Target, a ketosteroid isomerase-like protein from Gemmatimonadota: MSMHTTPVDAVHAWIEAVNDADADRLVALSDARVEIIGPRGSVRGAEVLRDWLTRAGLTMQASRTFARGTAVVVHGRGVWRAPDGAVLGEQDVASRFVVEEGKIAAYERFDDLAAALARAGLAEEDEVSAG

Starting antibody Fv: VH: EVQLVQSGAEVKKPGASVKVSCKASGYTFTDYWIHWVRQAPGQGLEWIGGINPETGETVYRRKFQGRVTMTADTSTSTVYMELSSLRSEDTAVYYCARLFLIVAYDVWGQGTLVTVSS VL: DVQVTQSPSSLSASVGDRVTITCRSSQSFNPGSGDNSFSWYLHKPGKAPQLLIYEVSNLASGVPDRFSGSGSGTDFTLTISSLQPEDFATYYCMQSTYDSDTFGQGTKVEIK

Predicted complex (target, then binder):
């Protein structure tokens, strides 16, 4: 664990790995038992992320970041593309992260920022200055 | 080999309860939610709910809320589904299934026939 | 609750035919949204259901490439490019939403 890696830095590096389609780095930035959370349940394991990245086609432009302690929420614009480059969809998304010992321990996606903040135990006052 | 093996067929009277087991093997039991789906005779598949075997957290389809209870035993890698206040309409084959990547069910148990008759 | 209407309810086809099954959702989904959890299952009498396609178009492990999925918005399609004798079965789509998982009512594919 790097002594200078903050939860916000870890999350932004993780998002960069997604945007670069860099599966090895994404897994390295994640806890081995990272929890990937959806509305009907979750799955654990960093190798789930490797498989997901091969088919996700996601790039994300972060615009707002909220953080306190181990909780981080990022709000931004997601674009999903097919392997041939065609845009399949685009929308605002909020992503909730839990960061433990410099690695992503949990990831949960929301369409609604207020829901993501409530789930994370954060509020608008927890917004951090954009880097 | 990833497997889900379910308990045997049950015959119950209306008003009784049934508890079906689903034993997992070949993977880390606590890494994946287990869900339950049933199929009544001549009908399609119907989702019932699911459980996180690590924490015991559950989600239930609204129509089953109050009649269904799911539990997990990590020492035996087994999930249980209990359905109470049985009616003839609950006659079905009940399947457990592993939630894959939070989007789909990749491994299914062999099914358990529950027959509710007076 | 999301409604998922599958069509046709049954069909007869010969070995080698191209078969198309559709599902229509009452809620519009964007396949690229990341919440897109539209999957297809094969179910034979006396057997467990089998995952064919997840997230609209991804083949599950071990599924032959004659199966493909596509769709966007409210309309989703499973295609079998060249029907084989082992493809006699009932096919179900499933849409996962925030509140529930919803299966289509099924399409029985009969050989001949």
């Amino acid at each position: 664990m790097s002594m200078h890696t903050t939860p916000v830095d870890a999350v932004h590096a993780w998002i960069e790995a997604v945007n670069d389609a860099d599966a090895d780095r994404l897994v390295a930035l994640s806890d081995a038992r990272v929890e990937i959370i959806g509305p009907r349940g979750s799955v654990r394991g960093a190798e789930v992320l490797r498989d997901w990245l091969t088919r996700a086609g996601l790039t994300m432009q972060a615009s707002r970041t909220f953080a306190r302690g181990t909780a981080v929420v990022v709000h931004g614009r997601g674009v999903w593309r097919a392997p041939d480059g065609a845009v399949l969809g685009e929308q605002d998304v909020a992503s909730r992260f839990v960061v433990e010992e410099g690695k992503i321990a949990a990831y949960e996606r929301f369409d609604d920022l207020a829901a993501a903040l409530a789930r994370a135990g954060l509020a608008e006052e927890d917004e951090v200055s954009a880097g | 080999e990833v497997q889900l093996v379910q308990s045997g067929a049950e015959v119950k009277k209306p008003g009784a309860s049934v508890k079906v087991s689903c034993k997992a093997s070949g993977y880390t039991f606590t890494d994946y939610w287990i869900h339950w789906v049933r199929q009544a005779p001549g009908q399609g598949l119907e989702w019932i709910g699911g459980i996180n075997p690590e924490t015991g957290e559950t989600v239930y389809r609204r129509k089953f809320q109050g009649r269904v209870t799911m539990t997990a035993d990590t020492s035996t890698s087994t999930v249980y589904m209990e359905l109470s206040s049985l009616r003839s309409e609950d006659t079905a084959v009940y399947y457990c299934a592993r939630l894959f990547l939070i989007v789909a069910y990749d491994v299914w148990g062999q099914g358990t026939l529950v027959t509710v008759s007076s | 609750d999301v409604q998922v209407t599958q069509s046709p309810s049954s069909l007869s086809a010969s070995v080698g035919d191209r078969v198309t099954i559709t599902c229509r959702s009452s809620q519009s989904f964007n396949p690229g949204s990341g919440d897109n959890s539209f999957s297809w299952y094969l179910h034979k009498p006396g057997k467990a259901p089998q995952l064919l396609i997840y997230e609209v178009s991804n083949l599950a492990s071990g599924v032959p490439d004659r199966f493909s999925g596509s769709g966007s918005g409210t309309d989703f399609t499973l295609t079998i490019s060249s029907l084989q004798p082992e493809d006699f079965a009932t096919y179900y789509c499933m849409q996962s939403t925030y509140d529930s998982d919803t299966f289509g009512q099924g399409t029985k594919v009969e050989i001949k």

The site centres on the target's G38–G41 loop and its flanking strands, with the helix bearing V48 and R55 and the strand bearing R109 alongside. It is rich in arginine, and the starting design answers with acids: VH D31 and VH E54 at R33 and R44, VL D101 at R40, VL E55 at R55, and VL D35 at R109. Binder residues are marked VH or VL and numbered sequentially along each chain; unmarked residues are the target's. All structures and binding effects here are computed, not measured.

The variant carrying VL S100K is predicted to bind about as well as the starting design, which remains the incumbent. Serine and lysine alike only graze R40 from this CDR-L3 position, so the added charge finds no partner.

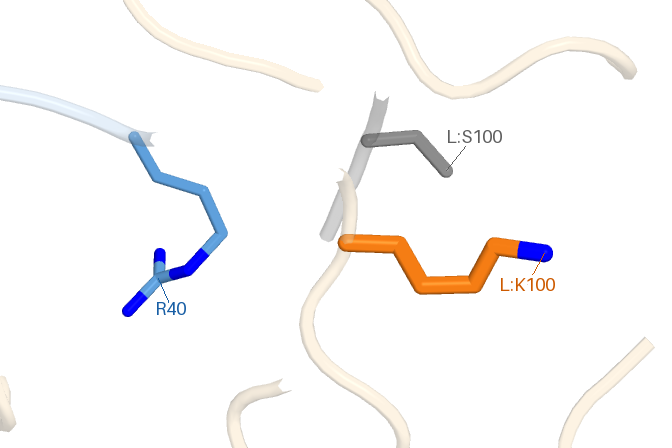
VL S100K beside target R40, with the old side chain in gray, the new in orange and the target in blue. In every panel, a dashed line is a polar contact in that particular model; some don't hold up in repeat predictions, and the text doesn't count them.

The VL S33L variant's engagement with the target likely remains steady. In CDR-L1, the serine brushes Q91 and R109, whereas leucine rests against W52 and Y107. Losses elsewhere, including the VH E54 salt bridge to R33, may offset this hydrophobic gain.

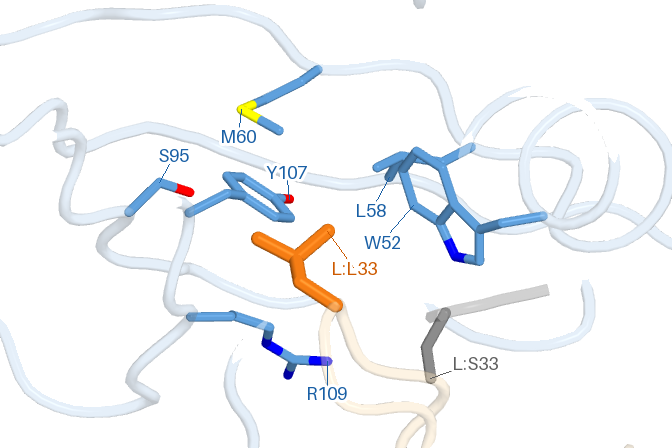
VL S33L near target W52, Y107 and R109, with the old binder laid onto the new pose.

For VL N30Y with VL G34E, predicted binding is about the same. The glutamate forms a salt bridge with R109, which glycine scarcely reached, while the tyrosine gives up asparagine's faint contact with L88–E90. These CDR-L1 changes may cancel, or both may matter little.

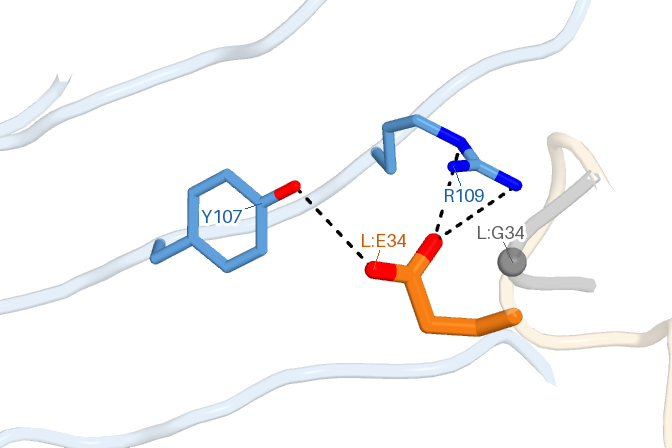
VL G34E near target Y107 and R109, with the old binder laid onto the new pose.

When VH D31E is introduced, modelled binding holds steady. The longer CDR-H1 acid keeps the salt bridge to R33 but loses its packing and backbone hydrogen bond with R44. Either acid seems adequate here.

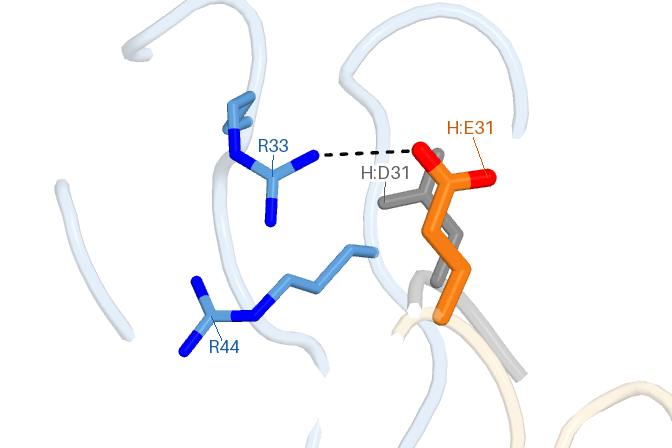
VH D31E with target R33 and R44.

With VH L101F and VL G34L together, expected affinity holds. In CDR-H3, phenylalanine extends the old V48 contact to W52 and R55, and the new CDR-L1 leucine meets Y107. Other VH contacts with R33, G38 and R44 lapse, perhaps balancing the extra packing.

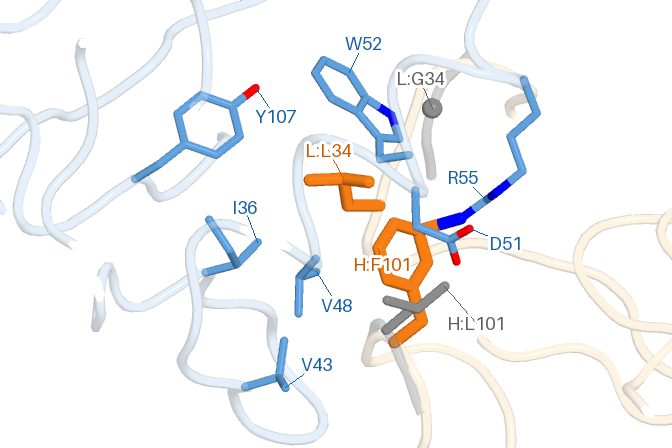
VH L101F and VL G34L with target V48, W52, R55 and Y107.

The variant carrying VH W33F and VH I102F falls far short of the incumbent in predicted binding. VH F33 still lies against G41 and S42 and adds R40, but without the indole NH it loses the hydrogen bond to S42. VH F102 retains I36 and G38 while losing S42 and V43, suggesting that the larger ring sits poorly in this CDR-H3.

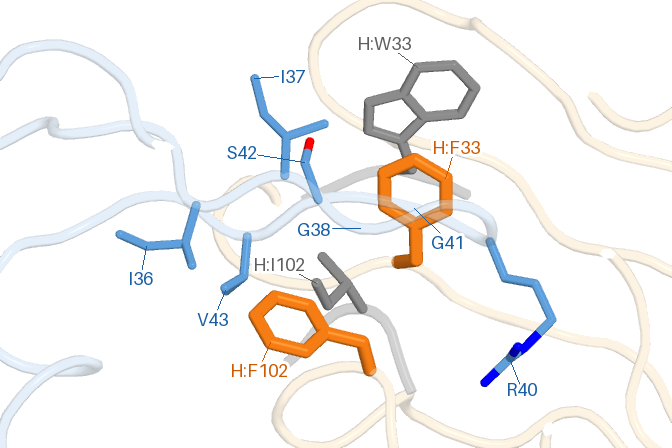
VH W33F and VH I102F with target I36, G38 and R40–V43.

The VH L101P variant's engagement likely strengthens, and it becomes the incumbent. The contacts do not explain the gain: leucine's packing against V48 gives way to light touches on S42, V43, V48 and R55, and VL D35 loses its salt bridge to R109. Proline restricts the backbone, so it may favor a useful CDR-H3 shape.

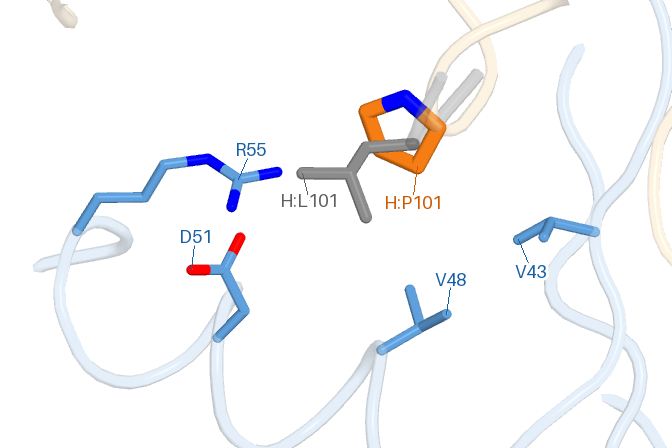
VH L101P with target V43, V48, D51 and R55.

For VH W33F and VH I102F, now added to the proline design, predicted binding is higher, and both are carried forward. VH F33 again keeps G41 and S42 without the hydrogen bond. VH F102 keeps I36 and exchanges G38, S42 and V43 for I37, W52, Y107 and R109, a largely hydrophobic setting suited to an aromatic ring. VH L99 picks up S42 and V43, although VL E55 loses its salt bridge to R55. Only VH P101 separates this variant from the earlier one with the same pair, so the proline plausibly lets the ring seat differently. Neither phenylalanine can be credited alone.

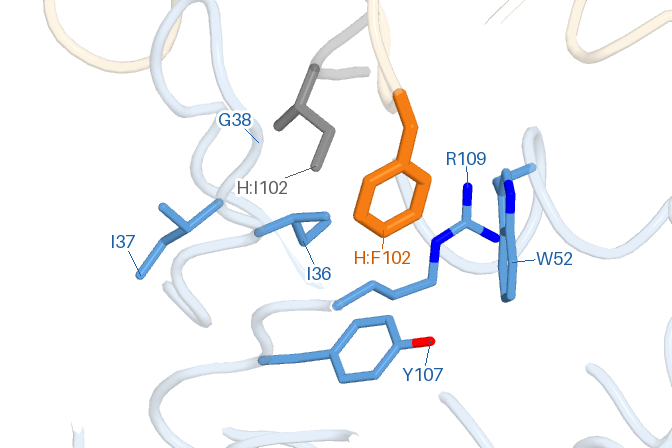
VH I102F among target I36, I37, W52, Y107 and R109, with the old binder laid onto the new pose.

When VH V103T and VL D35Y enter this new incumbent, modelled binding declines. The CDR-H3 threonine keeps valine's R40 contact and adds P39. VL D35 had rested against D111 despite their like charges, whereas tyrosine only skims R109 and D111. Hydrogen bonds from the VL G34 backbone to D111 and from VL S96 to R40 disappear, which may account for the drop.

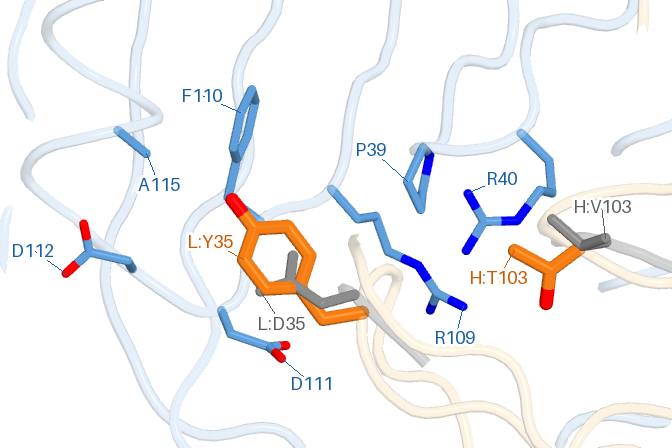
VL D35Y and VH V103T with target P39, R40, R109 and D111.

As a result of VL D35Y alone, predicted affinity decreases, so the threonine is not needed for a loss. Tyrosine leaves D111 for P39, and the same hydrogen bonds vanish, along with that from VL S33 to D111. Relieving the apparent repulsion seems to be worth less than preserving the fit of CDR-L1.

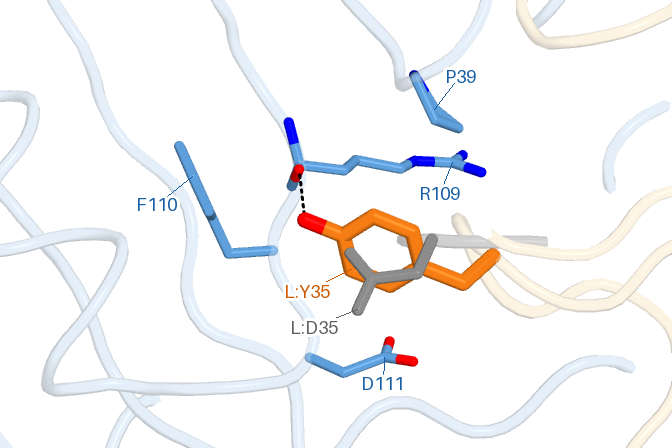
VL D35Y with target P39 and R109–D111.

The variant carrying VH F100I and VL D35Y is predicted to bind far less well than the incumbent. Tyrosine now lies against P39, F110 and D111. VH F100 only brushed V43 and D51, and isoleucine makes no lasting contact, yet its neighbours VH L99 and VH P101 lose packing. Since the drop exceeds that for tyrosine alone, the phenylalanine may help brace CDR-H3.

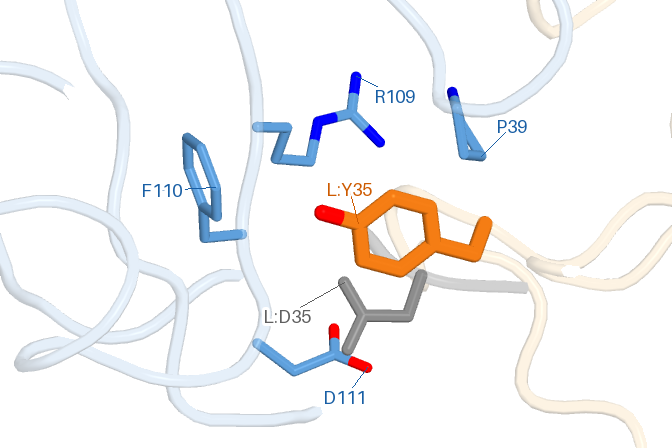
VL D35Y in this variant, with target P39, R109, F110 and D111.

The VL G32S variant's engagement likely fades sharply. Glycine's glancing contact with V93 becomes an equally slight one with F110 and A115, and VL S33, VL G34 and VL D35 lose their hydrogen bonds or packing with D111. Glycine may permit a CDR-L1 turn that serine disfavors.

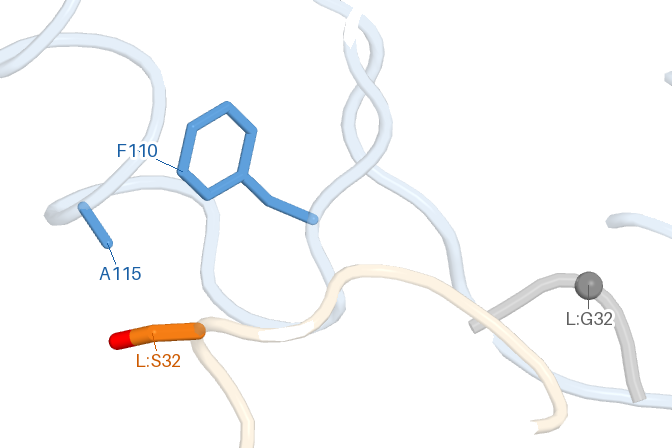
VL G32S near target F110 and A115, with the old binder laid onto the new pose.

For VL Y54K, computed binding is much lower. This framework tyrosine sits lightly against D51, W52 and R55, whereas lysine puts a positive charge beside R55. Repulsion is a plausible cause, and VH L99 also loses its hold on G41–V43.

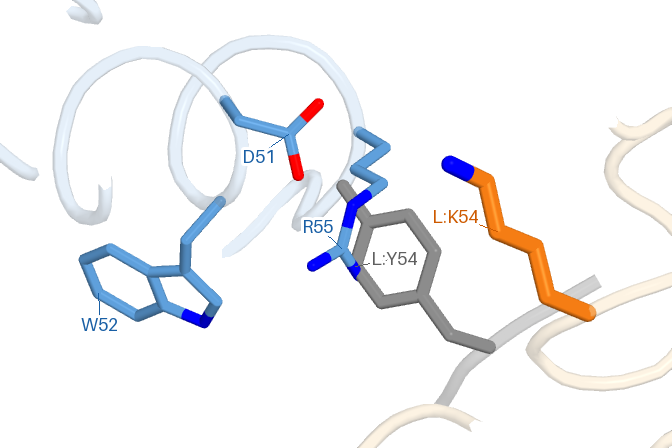
VL Y54K with target D51, W52 and R55.

When VH E54R and VL V56W are introduced, predicted binding declines. In CDR-H2, arginine trades the salt bridge with R44 for one with E35, leaving like charges together at R44. In CDR-L2, tryptophan reaches L88 where valine had no stable contact, and elsewhere VL S96 loses its hydrogen bond to R40. The charge reversal is a reasonable suspect, but neither change is tested alone.

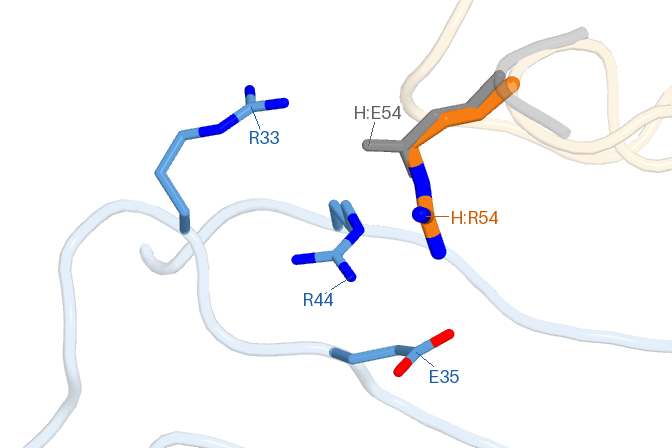
VH E54R with target R33, E35 and R44.

As a result of VL S37G, expected affinity decreases greatly. Neither residue makes steady contact with the target, yet VH P101 loses I36 and VL G34 loses its backbone hydrogen bond to D111. The effect appears indirect, perhaps because glycine loosens the base of CDR-L1.

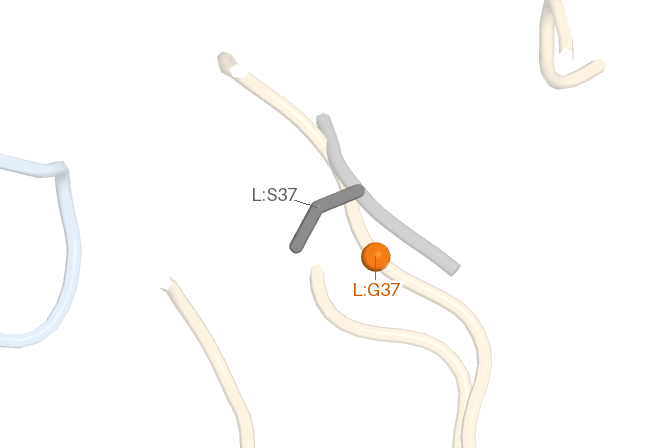
VL S37G, with no target residue close enough to be drawn.

The best design overall carries VH W33F, VH L101P and VH I102F, with VL unchanged. Its predicted binding is far better than the starting design's, and its interface is modelled with confidence.

Final design: VH: EVQLVQSGAEVKKPGASVKVSCKASGYTFTDYFIHWVRQAPGQGLEWIGGINPETGETVYRRKFQGRVTMTADTSTSTVYMELSSLRSEDTAVYYCARLFPFVAYDVWGQGTLVTVSS VL: DVQVTQSPSSLSASVGDRVTITCRSSQSFNPGSGDNSFSWYLHKPGKAPQLLIYEVSNLASGVPDRFSGSGSGTDFTLTISSLQPEDFATYYCMQSTYDSDTFGQGTKVEIK

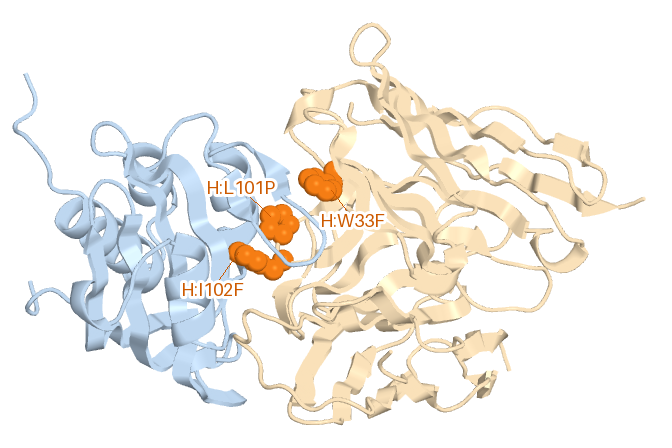
The final complex, with the target in pale blue, the binder in pale orange and the side chains that differ from the start as orange spheres.

For this target, the predictions favor a hydrophobic, well-shaped CDR-H3: VH L99 along R40–V43, proline at VH 101, and an aromatic VH F102 against I36, I37, W52, Y107 and R109. The phenylalanine pair at VH 33 and VH 102 helps with that proline and is heavily penalized without it. Around this core they favor polar partners for the arginines: VH D31 for R33, VH E54 for R44, VL E55 now for R109, and VL D101, VL S96 and the CDR-L3 backbone for R40.

They also favor keeping CDR-L1 hydrogen-bonded to D111, with glycine at VL 32, aspartate rather than tyrosine at VL 35, and serine at VL 37. They argue against positive charge beside R55, and possibly beside R44. Residues with little direct contact, including VH F100 and VL Y54, are best retained, since they appear to support the loops that carry the interface.